# Side-chain changes in a minibinder against a DUF6916 family protein

A phenylalanine, presented on a strand among other hydrophobic residues, marked the binding site on the target, a DUF6916 family protein from Terasakiella pusilla. The starting design, a 94-residue minibinder, laid its fourth helix against this ring, while its first helix and the following loop covered a neighbouring patch.

Target sequence: MSEKLLVLEDFQDKVQHPFVLELDEETQITFTLTDCISTTVQEFPDRKRDPFHLIFTAPKTLRIPQGTYPLTHDTLGQNLLFLVPVGEKDDTIIYQVIFS

Starting binder sequence: HLSSPEKIEKKAKEKIYTGFSISFDEVEKEVKKALKKYPGLSDKEITKIVLKKLKKILEKKAKKYPKVASEQAMDNPLATYYIAIGRYIKRFRQ

Predicted structure:
Amino acid sequence: MSEKLLVLEDFQDKVQHPFVLELDEETQITFTLTDCISTTVQEFPDRKRDPFHLIFTAPKTLRIPQGTYPLTHDTLGQNLLFLVPVGEKDDTIIYQVIFS
Amino acid sequence: HLSSPEKIEKKAKEKIYTGFSISFDEVEKEVKKALKKYPGLSDKEITKIVLKKLKKILEKKAKKYPKVASEQAMDNPLATYYIAIGRYIKRFRQ
Repeated sequence: MSEKLLVLEDFQDKVQHPFVLELDEETQITFTLTDCISTTVQEFPDRKRDPFHLIFTAPKTLRIPQGTYPLTHDTLGQNLLFLVPVGEKDDTIIYQVIFS
Repeated sequence: HLSSPEKIEKKAKEKIYTGFSISFDEVEKEVKKALKKYPGLSDKEITKIVLKKLKKILEKKAKKYPKVASEQAMDNPLATYYIAIGRYIKRFRQ
């Protein structure tokens, strides 16, 4: 399987879609993609794509620490995404993924 | 079945993919070290030094865990750390 370079356009039509992380046979976490945001990163070395970031939400009771996790989407497949918890809102945790 | 928050965090930390990260506390410490070692360098120069060191740390972590599958898995953390480094430099030089 060849590696793919993910771009903003891969996610734009997937806002409000579920992305699933399976921690084990009994435990899975569903992340909802809520936003895809173009960004400007002034001096990131060796930029490979136009920069953007994603916002995901997941239930507060299923909080995970920052890390690289395999999230699976129905049509985009499984991708390793570096999730960083950046806030909380109501009963959810907000995570950010930055692409550069 | 709902697991306690502590069980969820433990399961996530035991997965190979959470081991492929650097805590922001560690990033902050590396920024402090670089600023003390090179007090005359610009923010841009300090950022490059720290980012290069973090990349080496991630490469070592990747060897300790089963193979990280994609270039995306390496580039995502580095982009995030780049932003954090800038914030730490600004904080420490105020």

All structures were computed rather than measured, as was every judgement that a change strengthened, weakened or preserved binding. Each mutant was made from the running best, initially the starting design, and compared with it.

## Helix 4 and the binder's loops

The combined F20Y, V68F and L78R substitutions reduced predicted affinity for the target. In the binder's loops, Phe20 had rested on target Thr68 and Val68 had grazed target Leu80, while Leu78 in helix 4 had lightly touched target Phe44. The mutant could not be placed reliably on the target. Added bulk or a new charge beside an aromatic ring may have interfered, but no single change could be blamed.

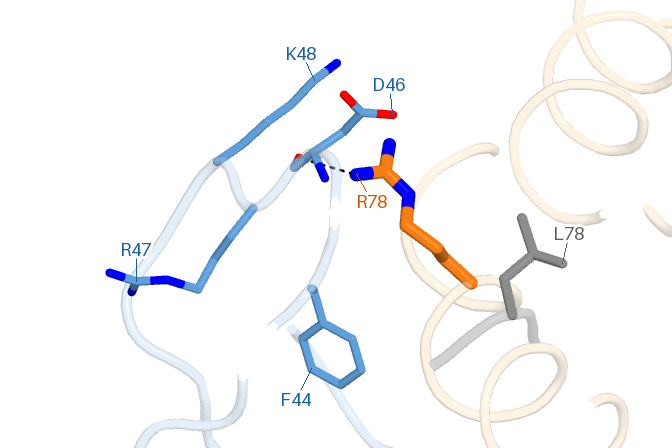
The L78R change near target Phe44, Asp46, Arg47 and Lys48, with the old side chain in gray, the new one in orange and target residues in blue. Dashes in these pictures mark polar contacts in a single prediction; only those that persist from model to model count as bonds in the text.

Computationally, the binder carrying Y81P bound unfavorably compared with the running best. Binder Tyr81 had lain against Phe82, the target's strand phenylalanine, and the mutant had no well-defined binding mode. Proline lacks the backbone amide hydrogen that a helix uses for hydrogen bonding, so distortion of helix 4 may have mattered more than removal of the ring.

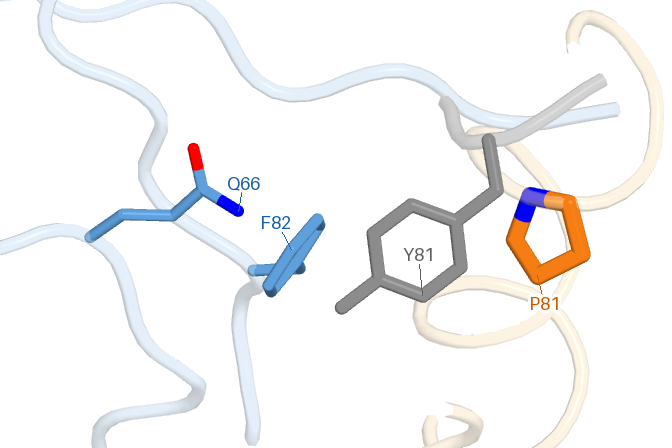
The Y81P change, shown with target Gln66 and Phe82.

In the models, Q72L appeared unfavorable to binding when placed in the running best. Binder Gln72, near the start of helix 4, had contacted target Leu6. Although leucine might seem a natural partner for another leucine, no dependable complex emerged, suggesting that the surroundings suited the polar tip of glutamine.

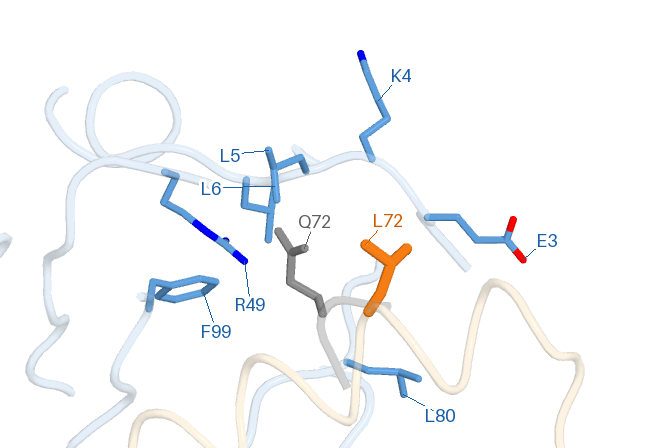
The Q72L change among target Leu6, Arg49, Leu80 and Phe99.

Introduced into the running best, D75M produced no net change in predicted binding and was not retained. Binder Asp75 in helix 4 had formed a salt bridge with target Lys48, whereas methionine only brushed target Phe44, Arg49 and Ser100. Either the salt bridge was worth little, as is common for charge pairs exposed to water, or the light new contacts offset its loss.

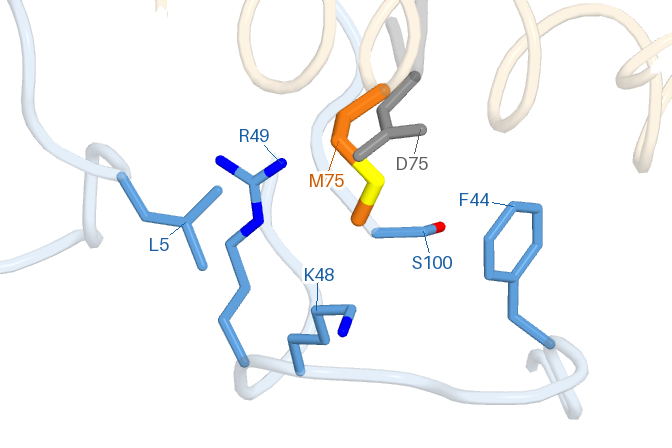
The D75M change beside target Phe44, Lys48, Arg49 and Ser100.

Predicted affinity with Q72E was essentially unaltered. Binder residue 72 exchanged its packing against target Leu6 for a salt bridge with target Arg49, and binder Lys44 in helix 3 lost its packing against target Glu43. Glutamate preserves the shape of glutamine and remains polar, which may explain why it was tolerated. The starting design remained the running best.

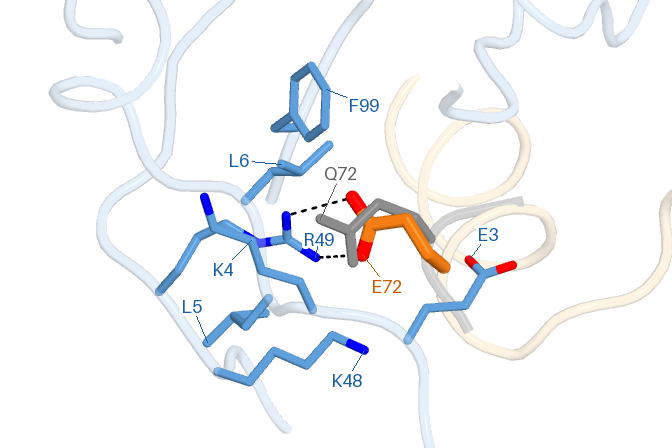
The Q72E change, shown with target Leu6, Lys48 and Arg49.

Together, the F20I, L78E and Y82H substitutions lowered computed affinity. Binder Tyr82 in helix 4 had nestled against target Val41, Glu43 and Phe44 and hydrogen-bonded to the Glu43 backbone. Binder Phe20 had met target Thr68, and binder Leu78 had just reached target Phe44. No trustworthy arrangement was found for the mutant. A smaller ring at position 82 or an acid at position 78 could have weakened the hold on this target loop, but the changes were not separated.

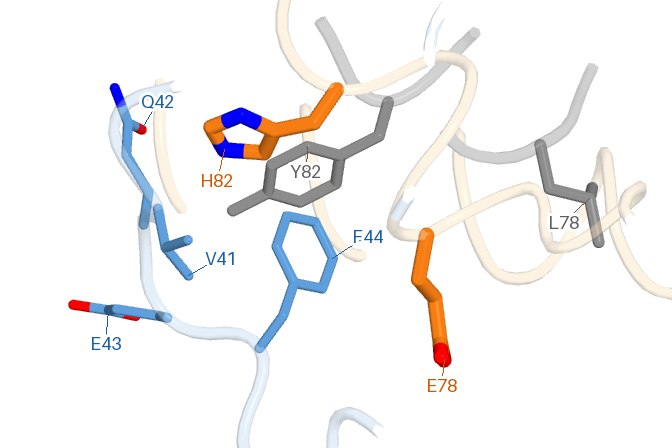
The Y82H and L78E changes beside target Val41, Gln42, Glu43 and Phe44.

The binder carrying N76H was computed to bind less well than the running best. In helix 4, Asn76 had leaned on target Phe82 and hydrogen-bonded to the backbone of target Ile98. With histidine, the binder's placement became uncertain. A rigid ring may have been unable to meet the strand backbone at the angle available to an amide.

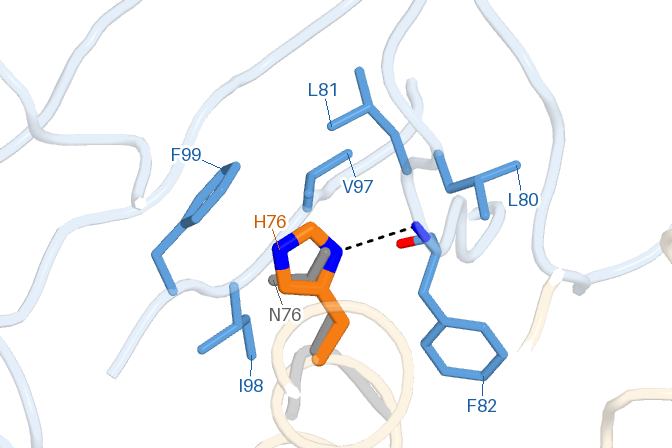
The N76H change among target Leu80, Phe82, Ile98 and Phe99.

Placed in the running best, Q72M seemed detrimental to modelled binding. The contact between binder Gln72 and target Leu6 gave way to a complex that could not be modelled with confidence. Flexible methionine thus fared as branched leucine had, while glutamate had been tolerated, pointing to polarity as the likely requirement here.

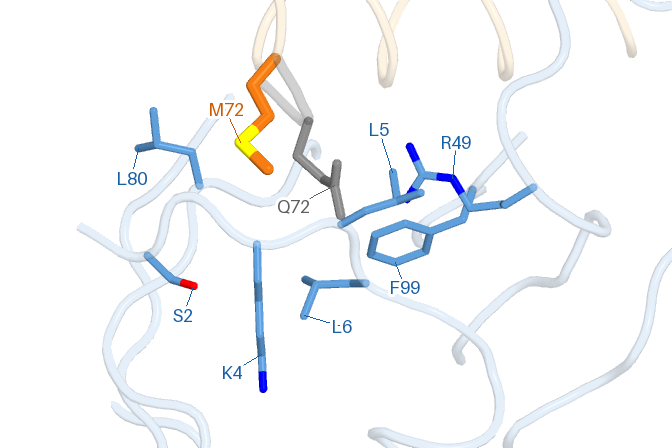
The Q72M change near target Leu6, Arg49 and Phe99.

Introducing A69Y brought neither gain nor loss in predicted binding. Binder Ala69, in the loop before helix 4, had made no persistent contact, whereas tyrosine reached target Thr68 and Leu80. Elsewhere, binder Tyr17 replaced binder Lys15 against target Leu23, and binder Thr18 met target Pro65. The contacts did not explain why the added packing gave no benefit, and the change was set aside.

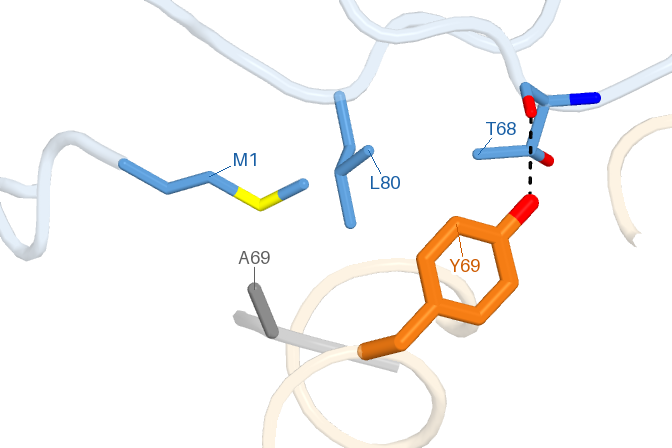
The A69Y change, shown with target Met1, Thr68 and Leu80.

## Around target Gln66, Phe82 and Ser100

Predicted affinity for the mutant combining S21Q, D75N and P77V was greatly improved. In the loop after helix 1, Gln21 kept the contact that serine had made with target Phe82 and added hydrogen bonds to the backbone and side chain of target Gln66. In helix 4, Asn75 gave up aspartate's salt bridge with target Lys48 to sit against target Ser100 and hydrogen-bond to its backbone. Binder Val77 lay on target Phe82, as proline had.

Contacts around helix 1 also shifted: binder Pro5 gained target Thr61, for example, while binder Glu9 lost target Pro65. The new hydrogen bonds and the removal of a helical proline were all plausible contributors, but none was isolated. This mutant became the running best, with all three changes carried forward.

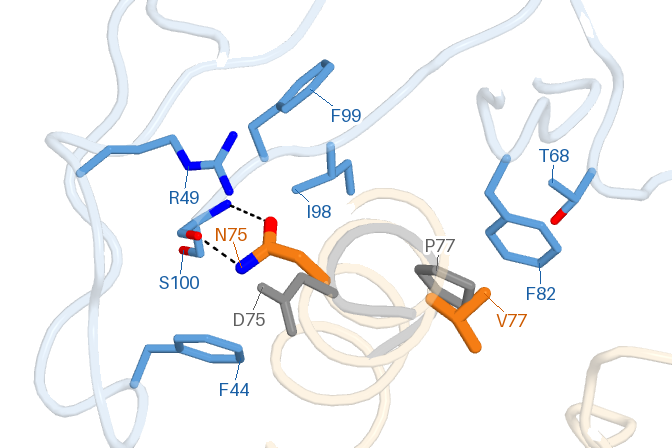
The D75N and P77V changes near target Arg49, Phe82 and Ser100.

The F24T substitution reduced the expected affinity for the target. Binder Phe24 in helix 2 had only skimmed target Gln66 in the running best, and threonine made no lasting contact. So small a difference hardly explained the loss. The ring may have supported the binder's own fold, or the β-branched threonine may have suited the helix poorly.

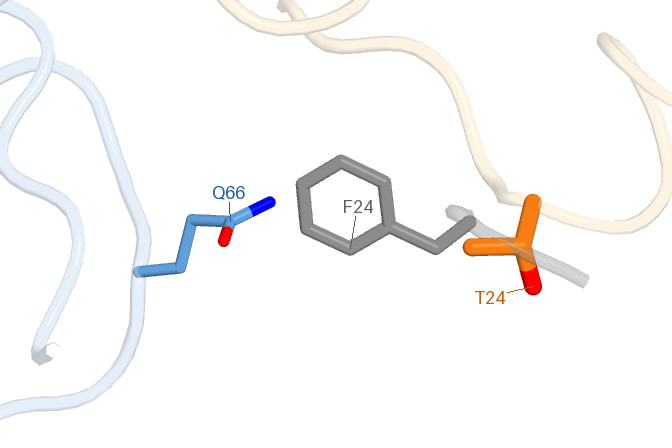
The F24T change beside target Gln66.

Computationally, the N75M mutant compared unfavorably with the running best. Methionine settled against target Leu5 and Lys48 but could not keep the hydrogen bond from binder Asn75 to the target Ser100 backbone. Binder Gln72 gained a hydrogen bond to target Arg49, yet it and binder Asn76 lost their bonds to the backbones of target Leu80 and Phe82, respectively, and binder Leu78 left target Phe44. Methionine had matched aspartate in the earlier background but fell short of asparagine here, suggesting that the amide helped seat helix 4.

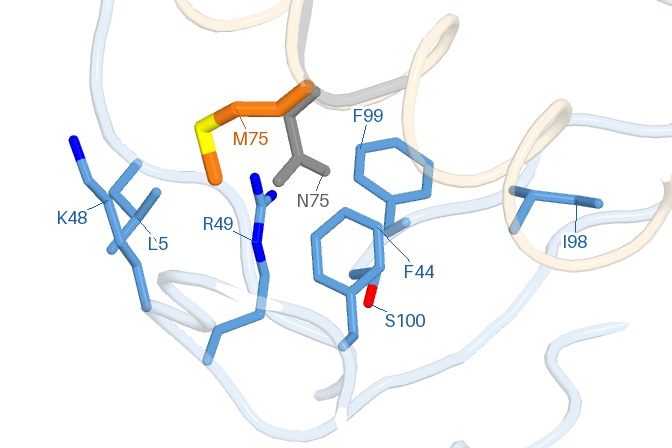
The N75M change among target Leu5, Lys48, Arg49 and Ser100.

## The aromatic residues of helix 4

In the running best, Y81V appeared inconsequential for predicted binding and was not kept. Binder Tyr81 had by then only a glancing contact with target Phe82. Valine had no steady partner, while binder Phe24 gained packing against target Val84. The ring seemed dispensable in this background, consistent with the earlier proline having acted through the helix backbone.

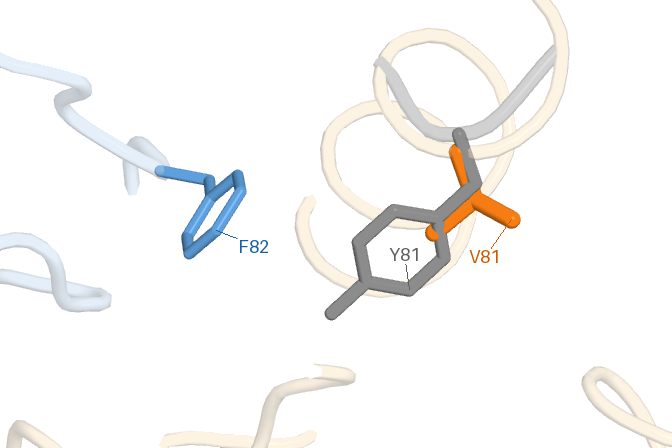
The Y81V change, shown with target Phe82.

Introduced into the running best, Y82W left computed binding about where it was. Binder Tyr82 had contacted target Val41, Glu43 and Phe44 and hydrogen-bonded to the backbone of target Gln42. Tryptophan lay against Gln42 and Phe44 without that bond. Binder Asn75 gained a hydrogen bond to target Arg49, and binder Leu78 lost target Phe44. This target loop apparently accepted either large ring, and tyrosine stayed.

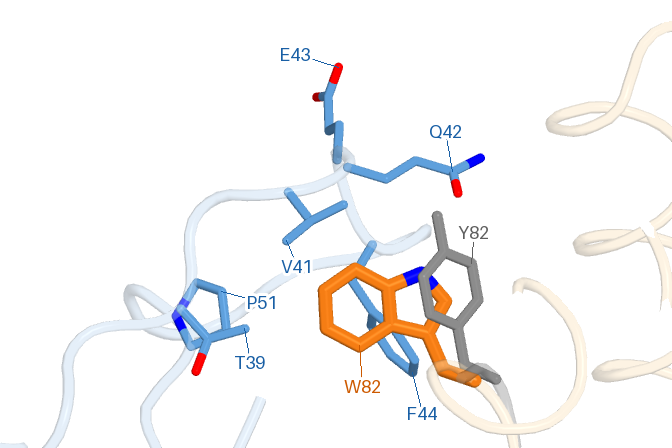
The Y82W change beside target Val41, Gln42, Glu43 and Phe44.

## Helices 1 and 4 along the target's strands

With A12M, predicted affinity was improved. Binder Ala12 in helix 1 had touched target Ile64, Pro65 and Tyr69. Methionine kept those partners and extended to target Leu23, which binder Ile8 also met. Fuller coverage of this hydrophobic patch probably outweighed the losses: the hydrogen bond from the residue 12 backbone to target Tyr69, the contact of binder Pro5 with target Thr61, and the salt bridge from binder Lys11 to target Asp24. The change joined the running best.

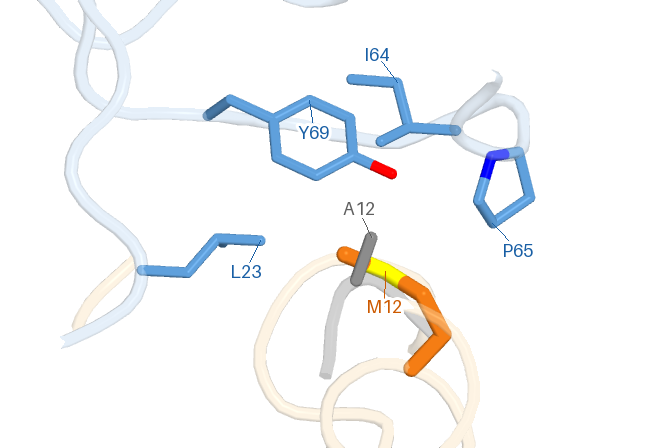
The A12M change among target Leu23, Ile64, Pro65 and Tyr69.

The N76Q substitution enhanced modelled affinity and was carried forward. Binder Asn76 had touched target Phe82 and hydrogen-bonded to the backbones of Phe82 and Ile98. Glutamine bonded to the backbones of target Leu80 and Phe82 and fitted against target Leu81, Phe82, Val97 and Phe99. Binder Gln72 traded its bond to the target Leu80 backbone for bonds to target Arg49 and the Leu6 backbone, and binder Ser70 met target Glu3. The extra methylene seemed to broaden packing while preserving the flexible amide that histidine lacked.

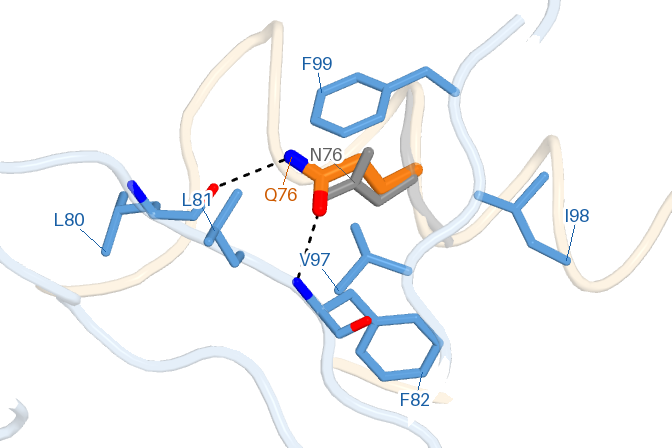
The N76Q change beside target Leu80, Leu81, Phe82, Val97 and Phe99.

The binder carrying K7M was predicted to bind comparably to the running best. Binder Lys7 in helix 1 had formed a salt bridge with target Glu26, and methionine simply rested against the same residue. Binder Ala79 gained target Phe44, while binder Ser70 lost its packing on target Glu3. This charge pair appeared replaceable, though without benefit, and the change was not adopted.

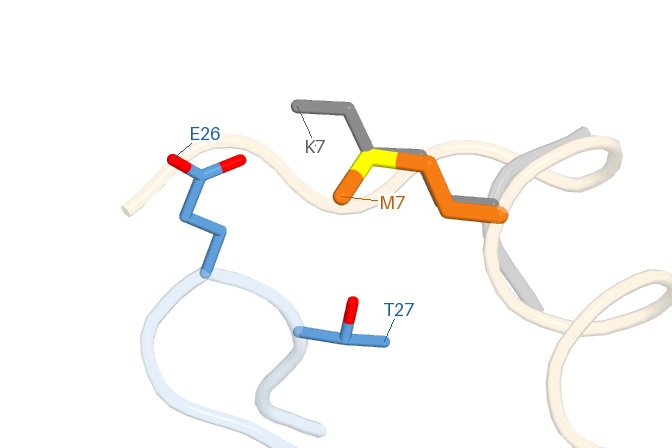
The K7M change, shown with target Glu26 and Thr27.

## The whole interface

The best design overall carried A12M, S21Q, D75N, N76Q and P77V. It was predicted to bind far better than the starting design, and its interface was modelled with confidence.

Final binder sequence: HLSSPEKIEKKMKEKIYTGFQISFDEVEKEVKKALKKYPGLSDKEITKIVLKKLKKILEKKAKKYPKVASEQAMNQVLATYYIAIGRYIKRFRQ

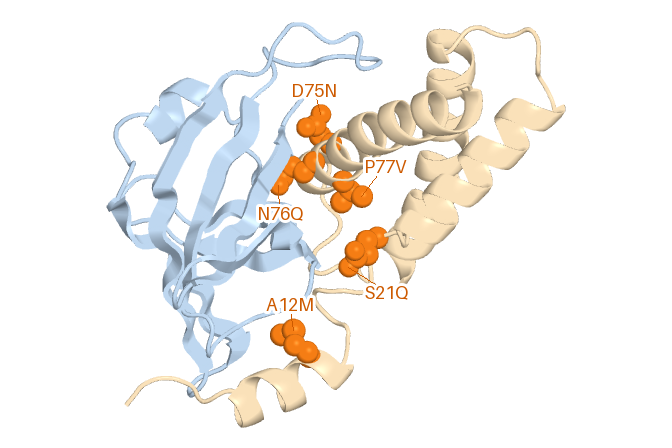
The final complex, with the target in pale blue, the binder in pale orange and side chains that differ from the start as orange spheres.

The predictions favored a binder whose helix 4 offered amide side chains to the target's backbone: glutamine at position 76, asparagine at 75 and glutamine at 72, where glutamate was also tolerated. Binder Gln21 and Val77 flanked target Phe82, although their benefit was seen only together with Asn75. Hydrophobic bulk was favored at position 12, where methionine spanned target Leu23, Pro65 and Tyr69, and either tyrosine or tryptophan at position 82 served to cover target Phe44.

The salt bridges from binder positions 7 and 75, the ring at 81 and an added ring at 69 made little predicted difference. The models argued against leucine or methionine at 72, methionine in place of Asn75, histidine at 76, proline at 81 and threonine in place of Phe24.